Q: The target is a putative vesicle-associated membrane-protein-associated protein from Medicago truncatula: MGEPVSVVKLKNQEDSLYLQIHPQELHFPFELKKQISISFQMSNKSDNYLAFKVKTTIPEKYCVRPNNGVVLPRSTCDIQVTMQAQKKAPPNMHCIDKFLIQSIVAKPGATTEDITSEMFFQDSGYKVEMCKLRVVYDAPPPNLPSPAQASEFDLLDIQAKDQISKLTMEINDGNEKNKKLQQELNIRKRMDKDECCIL

The starting nanobody, numbered sequentially along its chain: QVQLQESGGGLVQAGGSLRLSCAASGSSRPPSVMGWYRQAPGKLRELVAAIDIFGFPKYADSVKGRFTISRDNAKNTVYLQMNSLKAEDTAVYYCNAELATRYDQYDYWGQGTQVTVSS

The two are predicted to dock like this:
Amino acid sequence: MGEPVSVVKLKNQEDSLYLQIHPQELHFPFELKKQISISFQMSNKSDNYLAFKVKTTIPEKYCVRPNNGVVLPRSTCDIQVTMQAQKKAPPNMHCIDKFLIQSIVAKPGATTEDITSEMFFQDSGYKVEMCKLRVVYDAPPPNLPSPAQASEFDLLDIQAKDQISKLTMEINDGNEKNKKLQQELNIRKRMDKDECCIL
Amino acid sequence: QVQLQESGGGLVQAGGSLRLSCAASGSSRPPSVMGWYRQAPGKLRELVAAIDIFGFPKYADSVKGRFTISRDNAKNTVYLQMNSLKAEDTAVYYCNAELATRYDQYDYWGQGTQVTVSS
Repeated sequence: MGEPVSVVKLKNQEDSLYLQIHPQELHFPFELKKQISISFQMSNKSDNYLAFKVKTTIPEKYCVRPNNGVVLPRSTCDIQVTMQAQKKAPPNMHCIDKFLIQSIVAKPGATTEDITSEMFFQDSGYKVEMCKLRVVYDAPPPNLPSPAQASEFDLLDIQAKDQISKLTMEINDGNEKNKKLQQELNIRKRMDKDECCIL
Repeated sequence: QVQLQESGGGLVQAGGSLRLSCAASGSSRPPSVMGWYRQAPGKLRELVAAIDIFGFPKYADSVKGRFTISRDNAKNTVYLQMNSLKAEDTAVYYCNAELATRYDQYDYWGQGTQVTVSS
């Protein structure tokens, strides 16, 4: 017998009752052509052994250490996230990347070697708790007021102008081809007028 | 290059239902976000619903409880089930996909499908 129950949740759904994550957003001090490492902290607020797994929307871009393991009762674990060197910034410095932290209650005394990926599937029999973390790009910490910071903004503007120039050239090439095809069609129509044979 | 193909639009009476589909082709990996935007004549394009690769949806307030977004990552396809349709839902619905790679982030749009709700 099922009852449709509408439950209004006013609490932050990124926080687990057992595993607390800090910070709740991953801030990278963004720089081009450089690997950037940050860390976040997971705190086990329970007397249980908590197994965890870290996933990301784009695995090739990040190295996560450790990406799975066990947080001992009442203990804290640090996770290092290294972003691979980027060749350009996304528009408006808006990153769409996310991380997902999955956690389950493991048996007392569980170790990282006891943890398998199948334990985190929704049909595993475990209650899998999840926390989603979004990625935020920050401007690099200021060292000194410098032309390098102004040059970074100028570089992004140059990249945008280059893209517009490429698209403009493609449009112009297409227009020239269309013009040539129209000229060839006009010549053919004149040749057809000179012929007396019509089918 | 990623191409988005919408289907499922059409004419429906108020209170009726439609199901939109959008398949992404030309991508070697699932888009990070897929979703639906809509634009009525003379209005700005607005978000209807989006869903990330992990399956977490987001809805505009105007469609919560009536529309359901889902995705099939194996098929790179997003679906929008639209129930209890109202005249105000009349618009061109555009599929959107946001793809992240190791180095770049891209935003792709479909050509749109018309949804018309008659009163």

A: Every structure and outcome here is computed, and no binding has been measured.

Q: The first trial is S32N+F54L. The binder's S32, in CDR1, rests on target I96, while F54, in CDR2, lies against K55, T56, T57, K98 and L100. What happens?

A: The pair is expected to hurt badly. The complex can no longer be modelled reliably, and this trial alone cannot separate the two edits.

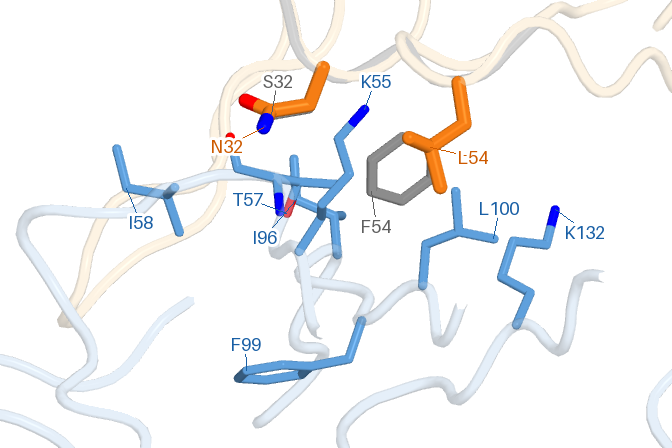
S32N+F54L near target T57, I96 and L100, with old side chains gray, new ones orange and target residues blue. These views use one predicted model apiece and draw its polar contacts as dashes; the text counts only contacts that most of the models share.

Q: What about Q105L? This CDR3 glutamine touches target P90 and I96 and hydrogen-bonds to the backbone of H94 and I96.

A: It is expected to hurt severely, leaving no dependable pose. Leucine cannot make those hydrogen bonds, which probably anchor the loop.

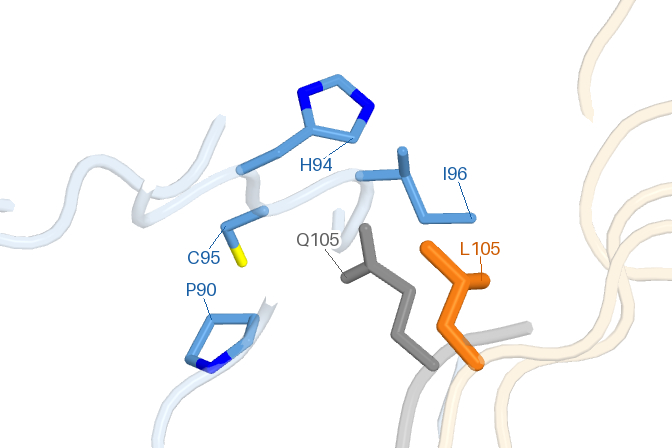
Q105L beside target P90, H94, C95 and I96.

Q: And F54L alone, replacing the ring that spans the target's K55 to T57, K98 and L100?

A: Even alone it is expected to hurt greatly, with no trustworthy placement. Leucine is hydrophobic, but likely lacks the broad, flat face this patch needs.

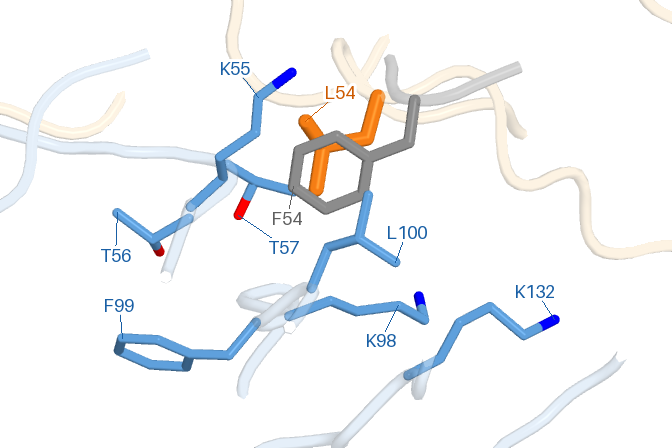
F54L among target T57, K98, F99 and L100.

Q: F54H keeps a ring against that same patch. How does it fare?

A: This too is expected to hurt heavily, and the binding mode becomes uncertain. Histidine is smaller and more polar, so the patch seems to need size and hydrophobicity together.

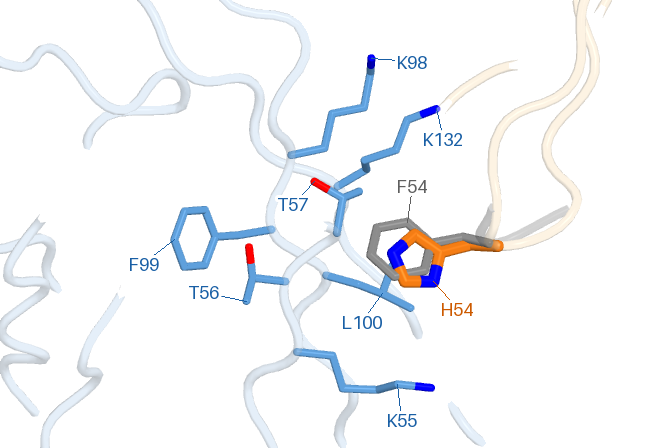
F54H among target T57, K98, F99 and L100.

Q: Next is S32R+A100K. Both small binder residues, in CDR1 and CDR3, touch target I96.

A: They are expected to hurt a great deal, and no convincing pose emerges. Long, positive side chains may crowd I96 or repel target K61 and K98, though either edit could be responsible.

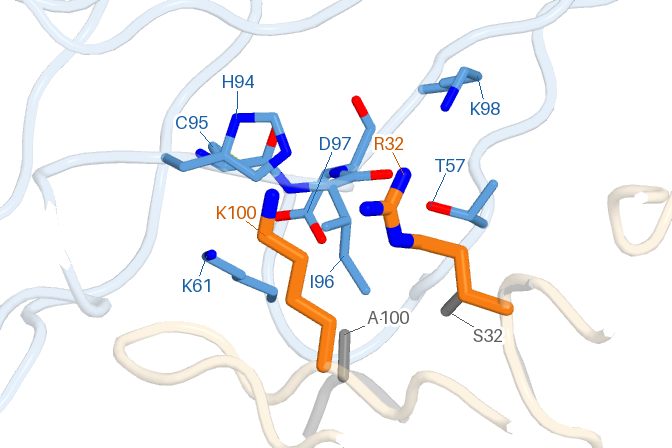
S32R+A100K near target K61, I96 and K98.

Q: What of T101Q+Y103T in CDR3? T101 grazes target I58 and K61, and Y103 leans on K87.

A: The combination is expected to hurt sharply, leaving the pose unresolved. Losing the ring along the lysine's hydrocarbon stem is a plausible cause, but neither edit is isolated.

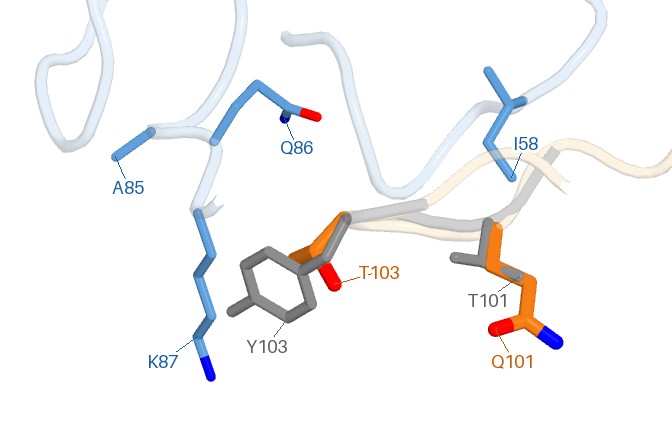
T101Q+Y103T near target I58, Q86 and K87.

Q: F56H changes the CDR2 ring that covers target L100 and K132. The result?

A: It is expected to hurt badly, with no reliable complex. Histidine is probably too polar for the leucine and the lysine's stem.

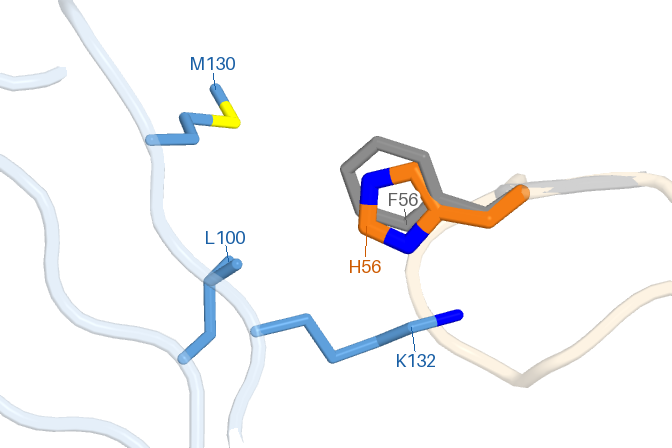
F56H beside target L100, M130 and K132.

Q: And L99R, where the CDR3 leucine only brushes target I96?

A: It is expected to make little difference, so the starting design remains the template. Arginine also just brushes I96, suggesting this side chain contributes little.

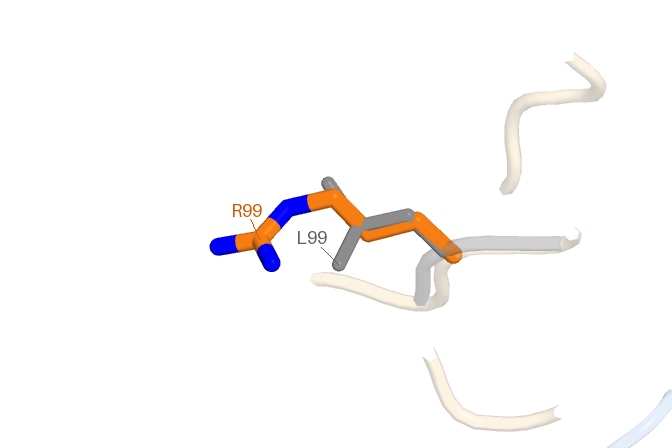
L99R, with no target residue close enough to draw.

Q: Now F56L+R102H. F56 covers target L100 and K132. R102, in CDR3, lies against E60 and makes a backbone hydrogen bond to Q86.

A: Together they are expected to hurt. L56 meets target M130 in place of its old partners. H102 keeps the Q86 bond but trades E60 for K61 and Q84, and the binder's R29 loses target I58. Uncovering L100 and K132 may be the cost, though the edits are not separated.

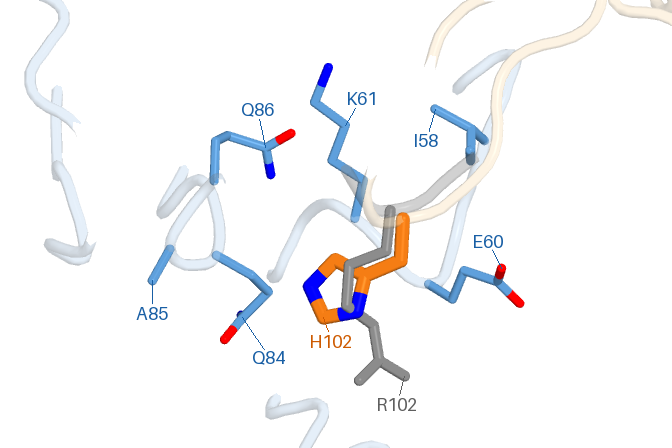
R102H near target E60, K61, Q84 and Q86.

Q: What does R102L do to that arginine's contacts with target E60 and Q86?

A: The edit is expected to help, and it enters the template. Leucine keeps both and adds K61 and Q84. The pose shifts, with binder F56 gaining target M130 and Q105 leaving P90. Leucine likely fits against the stems of these polar residues without putting a positive charge beside K61.

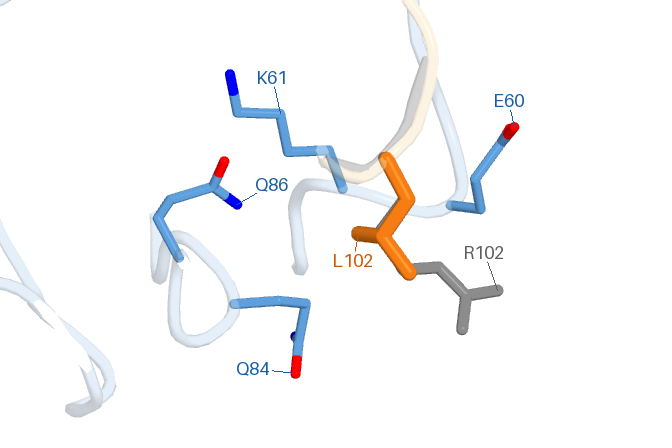
R102L among target E60, K61, Q84 and Q86.

Q: Next, F54I+F56W. The binder's F54 now touches target K55 to T57, K98 to L100 and K132, while F56 touches L100, M130 and K132.

A: These are expected to hurt severely, and the binder finds no credible position. Isoleucine lacks the flat ring, like the earlier leucine, so F54I may suffice. Tryptophan's own effect is unknown.

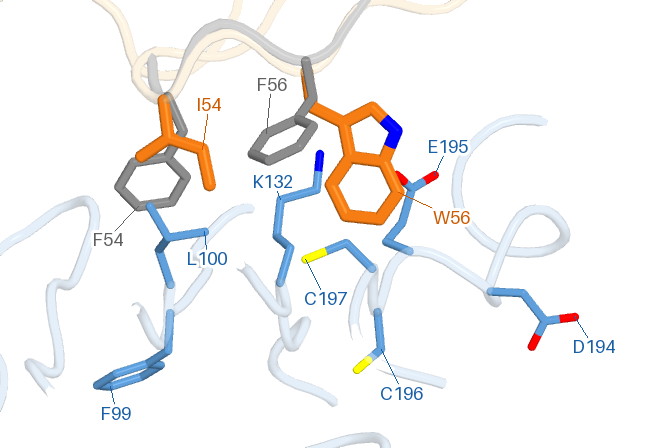
F54I+F56W near target F99, L100 and K132.

Q: How about S32I? In the template, this serine only skims target T57, I58 and I96.

A: It is expected to help, and is carried forward. Isoleucine sits firmly against all three, probably filling a hydrophobic gap. As the pose adjusts, binder D52 gains target K98, while I53 loses T57 and F54 loses K55.

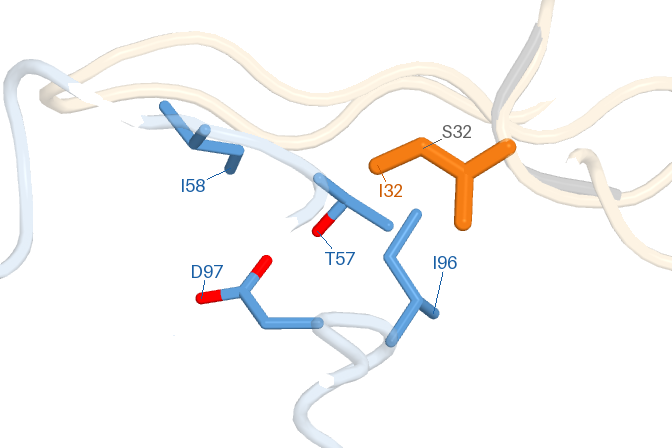
S32I among target T57, I58 and I96.

Q: Then V33D+K58E. The binder's V33, in CDR1, grazes target K98, and its K58, in CDR2, has no lasting contact.

A: This pair is expected to help, and both join the template. The pose moves, and D33 forms a salt bridge with target K98, while E58 still has no steady partner. The bridge is the likelier explanation, but added negative charge facing a lysine-rich surface could also matter, and neither edit is tried alone.

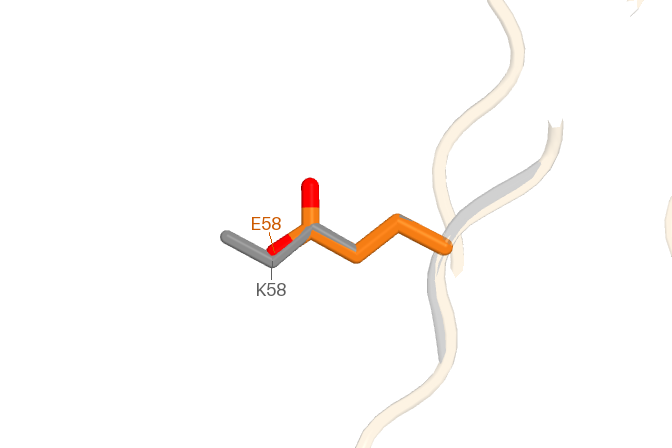
K58E, with no target residue close enough to draw.

Q: I32F puts a ring where the binder's isoleucine meets target T57, I58 and I96. What follows?

A: It is expected to hurt, so isoleucine stays. Phenylalanine touches the same three residues, but the pose shifts and binder A100 loses target I58. The ring is probably too bulky for the gap.

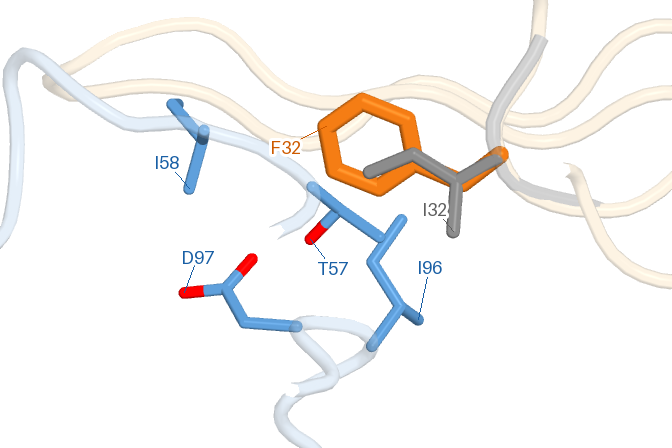
I32F among target T57, I58 and I96.

Q: What about D52V+T101Y? D52, in CDR2, touches target K98 and forms a salt bridge with K132. T101 barely reaches I58 and K61.

A: They are expected to hurt greatly. In a shifted pose, V52 has no stable contact, binder F54 loses target K132, and Y101 lands on K166, outside the usual site. The lost salt bridge is a likely cause, though tyrosine may contribute.

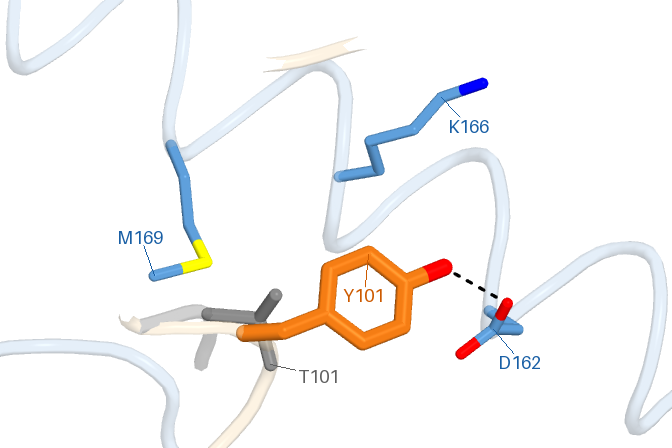
T101Y near target D162, K166 and M169.

Q: And T101W alone, at that light contact with target I58 and K61?

A: It is expected to change little, and the template keeps threonine. Tryptophan merely skims target I58 and E60. Room for so large a ring points toward D52V in the previous trial, without proving it.

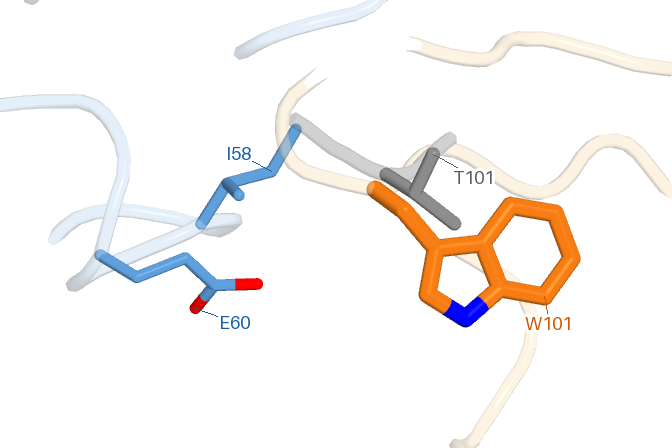
T101W near target I58 and E60.

Q: Which design comes out best overall?

A: The one carrying S32I+V33D+K58E+R102L, predicted to bind far better than the start, with a confidently modelled interface: QVQLQESGGGLVQAGGSLRLSCAASGSSRPPIDMGWYRQAPGKLRELVAAIDIFGFPEYADSVKGRFTISRDNAKNTVYLQMNSLKAEDTAVYYCNAELATLYDQYDYWGQGTQVTVSS

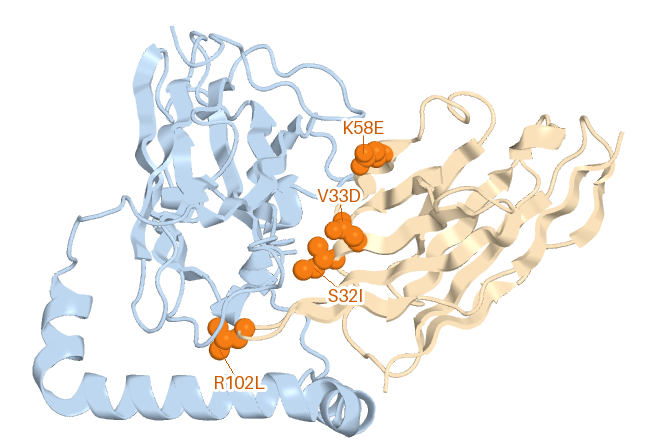
The final complex, with the target pale blue, the binder pale orange and side chains that differ from the start as orange spheres.

Q: What does this target want from a binder?

A: The predictions favor well-fitted hydrophobic side chains bordered by complementary charges. The binder's F54 and F56 cover the target around L100 and K132. A branched I32 fits against target T57, I58 and I96, with little A100 alongside, and L102 lies against E60 and K61.

Among polar contacts, they favor the binder's Q105 bonding to the backbone of target H94 and I96, and acidic D33 and D52 facing K98 and K132. Binder R29 and D104 also pair with target E60 and K88, and Y103 rests on K87, though none is tested alone. Binder positions 99 and 101 look more tolerant.

The predictions argue against smaller or more polar replacements for either CDR2 phenylalanine, a bulky ring at 32 and leucine at 105. Less certainly, they disfavor long positive side chains at 32 and 100, and losing the acid at 52.